User: The target is a fibronectin type III domain-containing protein from Bacillus.

Target sequence: MVHPAHLLPSAPQNLAYTATVDSVTVTWDPVDGATSYNVYRGVDKVFSETVTTPTYTATGLSADTQLTINVTAVNAAGESPMSEIVTRTAAS

Starting nanobody, numbered sequentially along its chain: QVQLVESGGGLVQAGGSLRLSCAASGSLFNFILMGWYRQAPGKQRELVAAIFRSGSIFYADSVKGRFTLSRDNAKNTVYLQMNSLKPEDTAVYYCNVILSGPYWGQGTQVTVSS

Modelled complex:
């Protein structure tokens, strides 16, 4: 319930992923105090989605295709630095 | 290929406890997430608790302090100990493991009477 609202969250750690031919799923360790996470896609780090669990799935991807994903943690004080993982969908 | 079998659901009074089990067949050595989702009628499926490859554990805010996730590597089994159950915990609980893709059990019903 009580959280020190003046400290920014730590960046997510231990990013990992799995893939199918048309999707990737990324996980990371929960960040203490985070209320949500922001997910950014591509080398341009374009905002994709805010999630409340430490998982993200991108669907509708082409086979054997690279997708860079960055994740931040969010609390009342703000947004952490990004943590990056480079993913690749499976070959068909 | 992995198959998941849940057990341990049932009917319980509010304030009671249940322990869900999820036994996996097949290798889990490359998992990235193992845990439990739940879905109440008319609601979206939500992540309840999960253990990650690092050993870190996530709990949804609604269950923190009441539910405990654990695993037994020798038995290839994940457990969800649910204490201080409330009627709002009523749902079908699904075991989930993510390896090369997601694997789901068939679900086990938990019903908490008031």

Model: Every structure and effect on binding described here is a computational prediction, not a measurement.

User: With the starting nanobody as the reference, what do I57L and G101D together do to predicted affinity?

Model: They reduce it. The binder's Ile57 in CDR2 only grazes target Pro30, and its Gly101 in CDR3 grazes target Thr18 and Thr20. The variant has no reliable pose, and such faint contacts don't reveal which change is responsible.

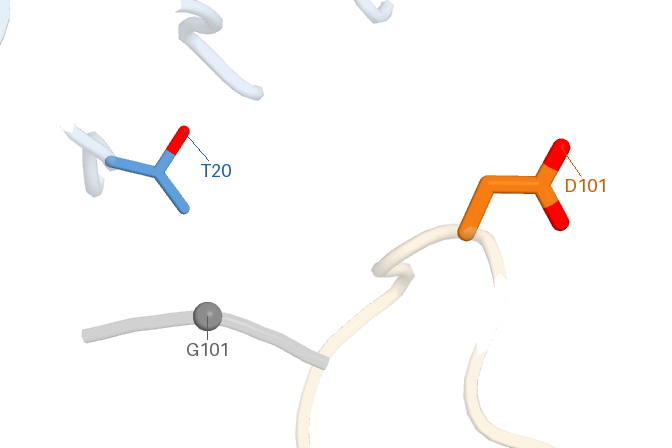
G101D near target Thr20, overlaid on the reference pose, with the old residue gray, the new one orange and the target blue. These views use one predicted model apiece and draw its polar contacts as dashes; only those that persist from model to model count as bonds in the text.

User: Is L33F with F52Y neutral for binding?

Model: No, it's predicted to be very detrimental. The binder's Leu33 in CDR1 rests on target Thr27, and its Phe52 in CDR2 lies against target Thr27, Pro30 and Pro54. Both replacements are larger and may crowd this shared patch; no dependable pose emerges.

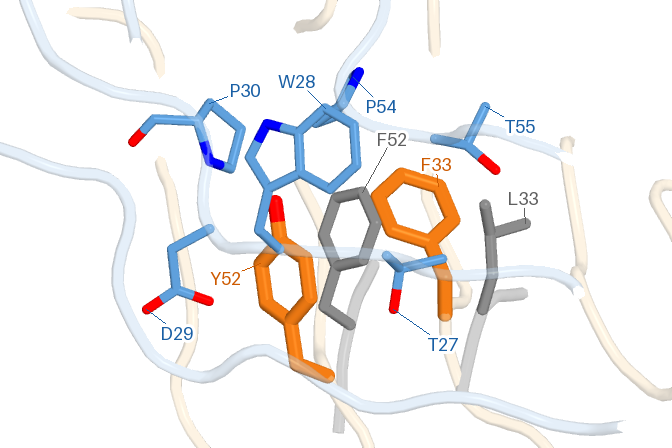
F52Y and L33F beside target Thr27, Pro30, Pro54 and Thr55.

User: Would a variant with F58L and I98A outcompete the reference for the target?

Model: No, it's expected to lose badly. The binder's Phe58 in CDR2 covers target Pro30, Thr53 and Pro54, while its Ile98 in CDR3 meets target Thr18. Both changes remove nonpolar surface, which may explain why the pose becomes uncertain.

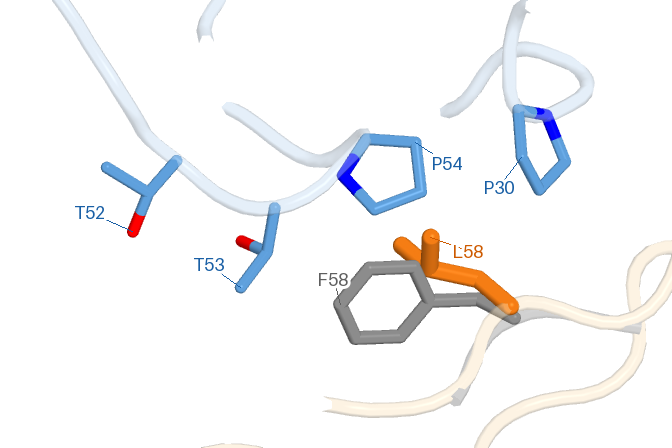
F58L overlaid on the reference pose, near target Pro30, Thr53 and Pro54.

User: Is a variant with L33M and F58Y predicted to bind less well than the reference?

Model: No, better binding is predicted, and this becomes the reference. The binder's Met33 keeps leucine's contact with target Thr27 and also reaches target Thr55, plausibly because it is longer and more flexible. Tyr58 keeps an aromatic ring against target Pro30, Thr53 and Pro54. Either change could supply the gain.

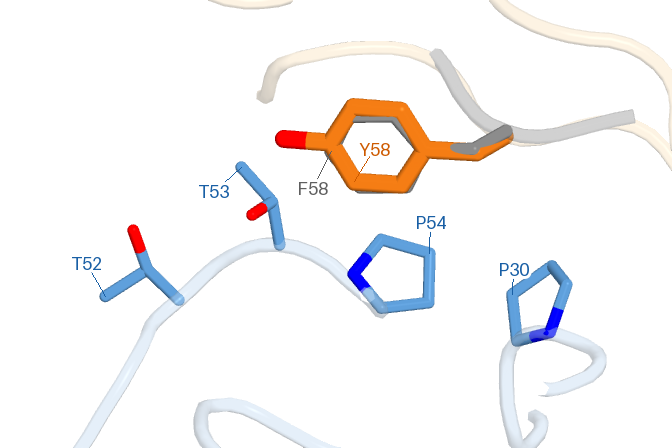
F58Y beside target Pro30, Thr52, Thr53 and Pro54.

User: Will S54G let the binder engage the target more strongly?

Model: No, far less strongly, by prediction. The binder's Ser54 in CDR2 hydrogen-bonds to target Asp29, and with glycine no convincing pose remains. A hydroxyl is a good partner for a carboxylate, so losing it probably matters, though glycine may also loosen the loop.

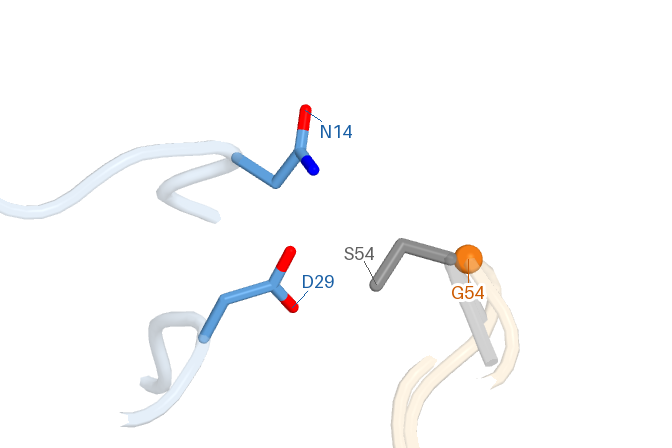
S54G beside target Asn14 and Asp29.

User: Say whether M33S with S56Q raises binding.

Model: It doesn't; predicted binding falls sharply, with no settled pose. At binder position 33, serine is probably too short to span target Thr27 and Thr55. The binder's Ser56 in CDR2 touches and hydrogen-bonds to target Asp29, and glutamine may overshoot that spot. The two effects can't be separated.

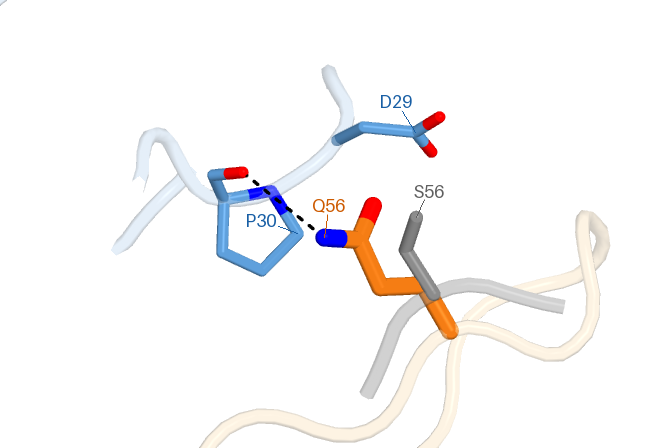
S56Q beside target Asp29 and Pro30.

User: What do I57T and G101F do to predicted affinity?

Model: They greatly reduce it, leaving the placement unclear. The binder's Ile57 and Gly101 only brush target Pro30 and Thr18, respectively, so lost contacts explain little. CDR3 may need glycine's small size or backbone freedom, but the threonine could also be responsible.

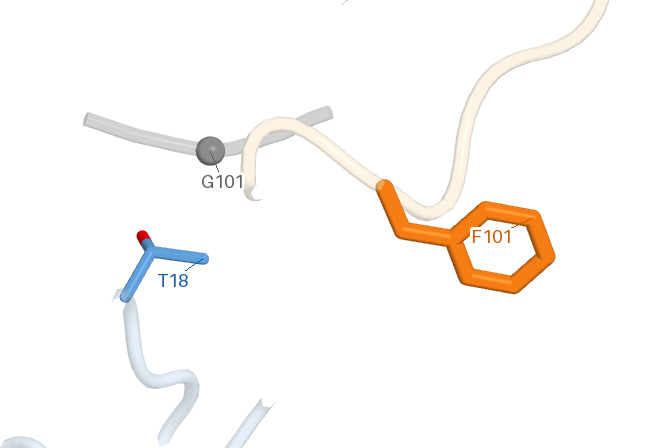
G101F overlaid on the reference pose, near target Thr18.

User: Is S56Y neutral as far as binding goes?

Model: No, it's modelled as detrimental. The binder's Tyr56 lies against target Asp29 and Pro30 but lacks serine's hydrogen bond. Elsewhere, its Ile98 gains target Thr25, but its framework Leu47 loses target Thr53, and its Tyr58 loses target Thr53 and Pro54. The bulky ring seems to shift the binder off that loop.

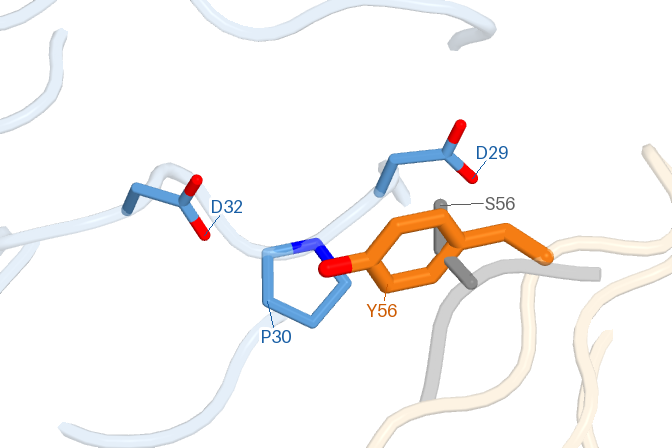
S56Y beside target Asp29, Pro30 and Asp32.

User: Would the F52D variant outcompete the reference?

Model: No, it's expected to lose by a wide margin, and no credible pose is found. The binder's Phe52 covers target Thr27, Pro30 and Pro54, and proline rings pair well with aromatic faces. Aspartate probably forfeits that packing while bringing a negative charge near target Asp29.

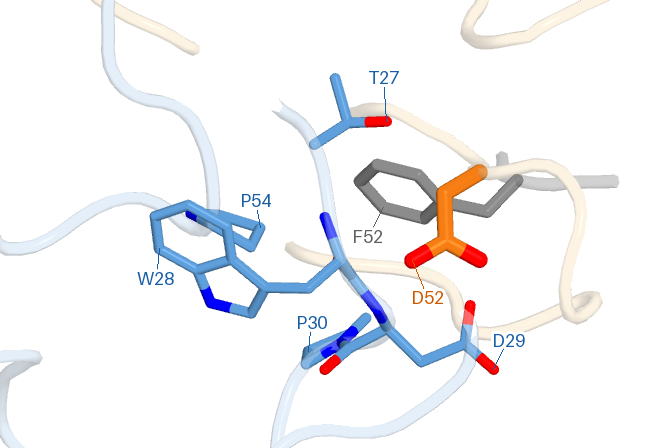
F52D overlaid on the reference pose, near target Thr27, Asp29, Pro30 and Pro54.

User: Is poorer binding expected with F52W and Y58K?

Model: Yes, much poorer binding is expected, and the pose is unresolved. The binder's Phe52 and Tyr58 both lean on target Pro30 and Pro54. Tryptophan may be too broad for the first position, while lysine swaps the second ring for a charged, flexible chain.

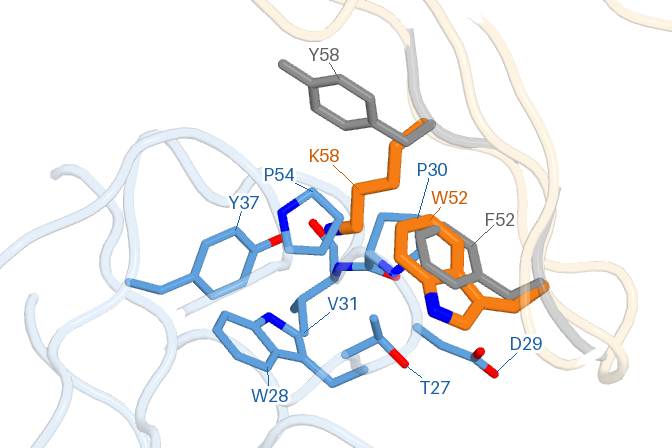
F52W and Y58K overlaid on the reference pose, near target Trp28, Pro30, Tyr37 and Pro54.

User: Will M34L let the binder engage the target more strongly?

Model: No, the modelled engagement is far weaker, with no trustworthy pose. The binder's Met34 in CDR1 has no lasting contact with the target, so contacts don't explain this. That position usually points into a nanobody's core, where a branched leucine might disturb the neighboring binding residues.

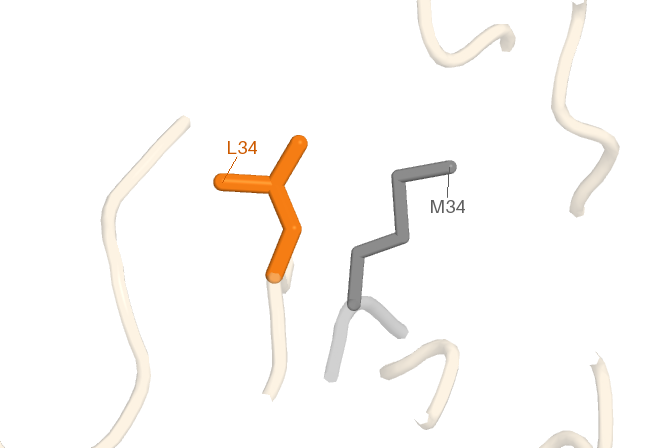
M34L, with no target residue close enough to draw.

User: Say whether F52I with Y58S raises binding.

Model: It doesn't; it lowers predicted binding steeply. The binder gives up both rings that cover target Pro30 and Pro54, and no firm pose survives. Isoleucine is hydrophobic but has no flat face, and serine is much smaller than tyrosine, so either could leave gaps.

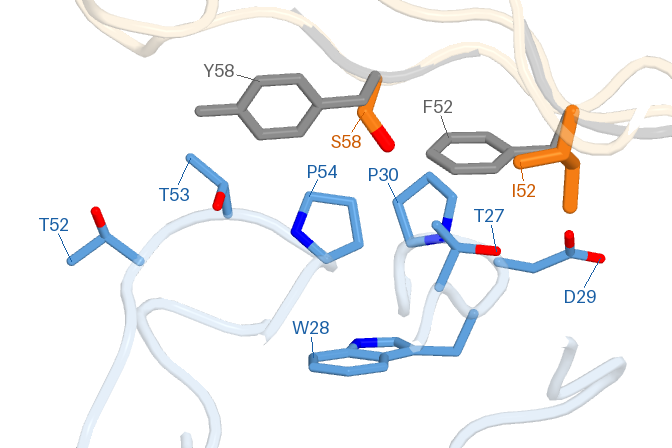
F52I and Y58S overlaid on the reference pose, near target Thr27, Pro30, Thr53 and Pro54.

User: What do I32S and F52T do to predicted affinity?

Model: They cut the computed affinity heavily. The binder's Ile32 in CDR1 sits across target strand residues Ala16, Tyr17, Thr18 and Thr27, and its Phe52 continues that cover toward the prolines. Small polar replacements would bury less of this surface, perhaps explaining why the model can't place the variant reliably.

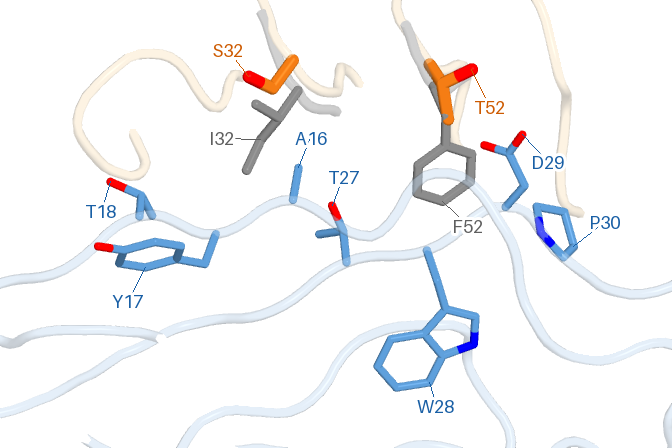
I32S and F52T overlaid on the reference pose, near target Ala16, Tyr17, Thr18, Thr27 and Pro30.

User: Is Y58H with G101N a neutral pair?

Model: No, it's predicted to be strongly detrimental, with the pose in doubt. Histidine offers a smaller, more polar ring than the binder's Tyr58 presents to target Pro30, Thr53 and Pro54. Asparagine adds bulk where the binder's Gly101 skims target Thr18. Either might account for the loss.

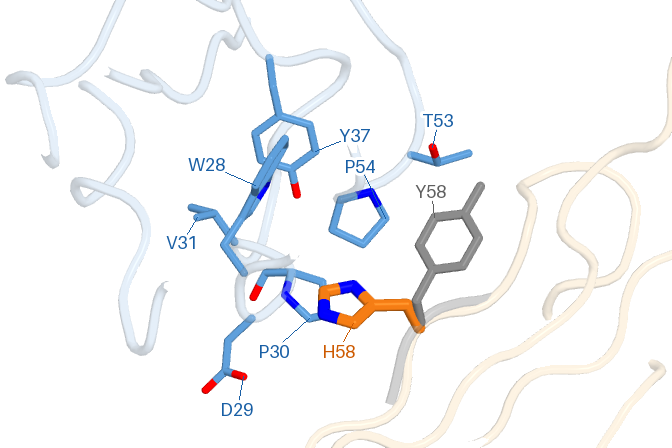
Y58H overlaid on the reference pose, near target Pro30, Thr53 and Pro54.

User: Would a variant with I57L and I98L outcompete the reference?

Model: Yes, it's expected to win by a wide margin, and it becomes the reference. The binder's Leu57 still grazes target Pro30 and its Leu98 still rests on target Thr18, so the contacts don't explain the gain. Leucine branches farther from the backbone than isoleucine and may fit more comfortably, but neither change is isolated. I57L also appears in the first step, which suggests that the loss there owes something to G101D or the different background.

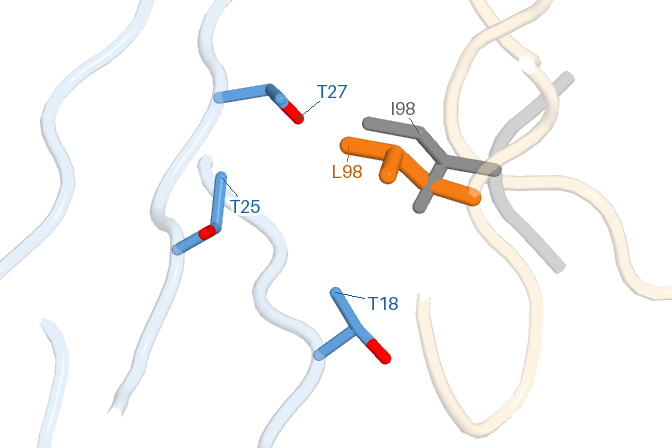
I98L beside target Thr18, Thr25 and Thr27.

User: Is the S100L variant predicted to bind less well than the reference?

Model: Yes, it's predicted to bind far less well. Position 100 in the binder's CDR3 keeps its backbone hydrogen bond to target Thr18, but the neighboring Leu99 loses its own. The larger side chain plausibly distorts how the loop lies along the target strand.

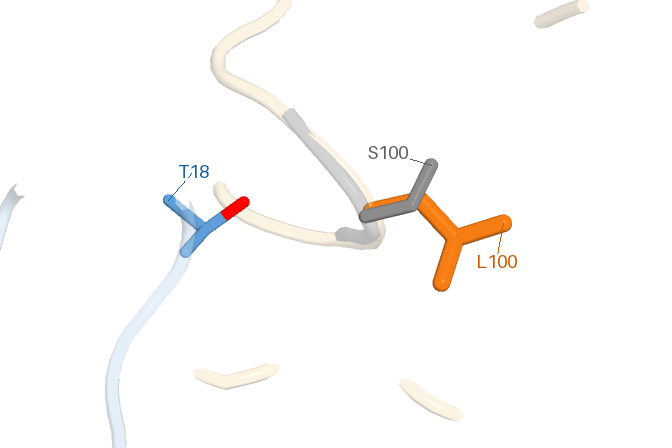
S100L beside target Thr18.

User: Will F29S let the binder engage the target more strongly?

Model: Yes, more strongly in the prediction, so it becomes the reference. Neither phenylalanine nor serine at this position in the binder's CDR1 touches the target consistently, so contacts offer no explanation. Removing the ring may let the loop settle differently.

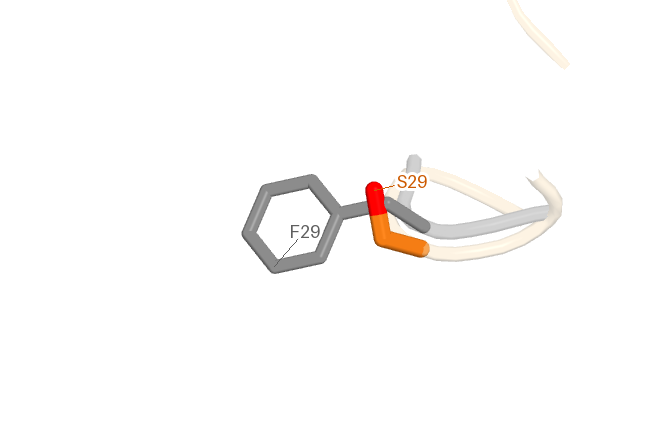
F29S, with no target residue near enough to draw.

User: Which design comes out best, and what does this target want from a binder?

Model: The best carries F29S, L33M, I57L, F58Y and I98L. It has a confidently modelled interface and is predicted to bind far better than the start.

Its sequence is: QVQLVESGGGLVQAGGSLRLSCAASGSLSNFIMMGWYRQAPGKQRELVAAIFRSGSLYYADSVKGRFTLSRDNAKNTVYLQMNSLKPEDTAVYYCNVLLSGPYWGQGTQVTVSS

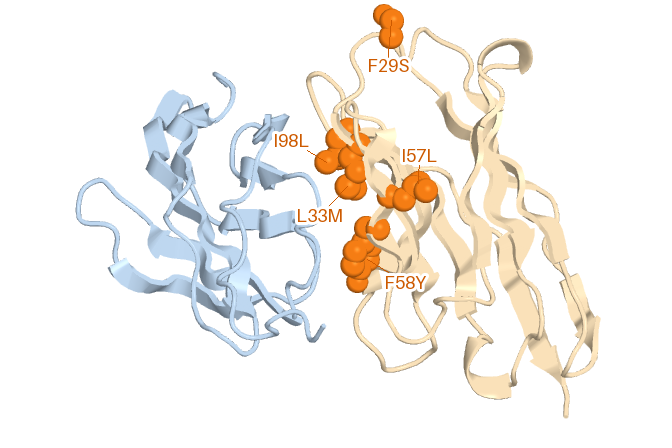
The final complex, with the target pale blue, the binder pale orange and the side chains that differ from the start as orange spheres.

The predictions favor nonpolar cover over the target's threonine-rich strands. The binder's Ile32 lies on target Ala16, Tyr17 and Thr27, its Met33 on Thr27 and Thr55, and its Leu98 on Thr18. Around the target's prolines, they favor aromatic rings: binder Phe52 against target Thr27, Trp28, Pro30 and Pro54, and binder Tyr58 against Thr53 and Pro54, with binder Leu47 also meeting Thr53.

Target Asp29 appears to suit small polar partners, with the binder's Ser54 hydrogen-bonding to it and Ser56 nestling against it. In CDR3, the binder's Leu99, Ser100 and Gly101 form backbone hydrogen bonds to target Thr18, and its Pro102 rests on target Thr20. Small residues seem preferable at binder positions 100 and 101. Away from the contacts, the predictions favor Ser29 and Met34 in the binder.

The clearest things to avoid in the binder are aspartate at 52, glycine at 54, tyrosine at 56 and leucine at 34 or 100, each predicted to be unfavorable on its own. Paired changes also argue, less directly, against any other replacement of Phe52, shrinking the side chains at 32, 33, 58 or 98, and adding bulk at 101.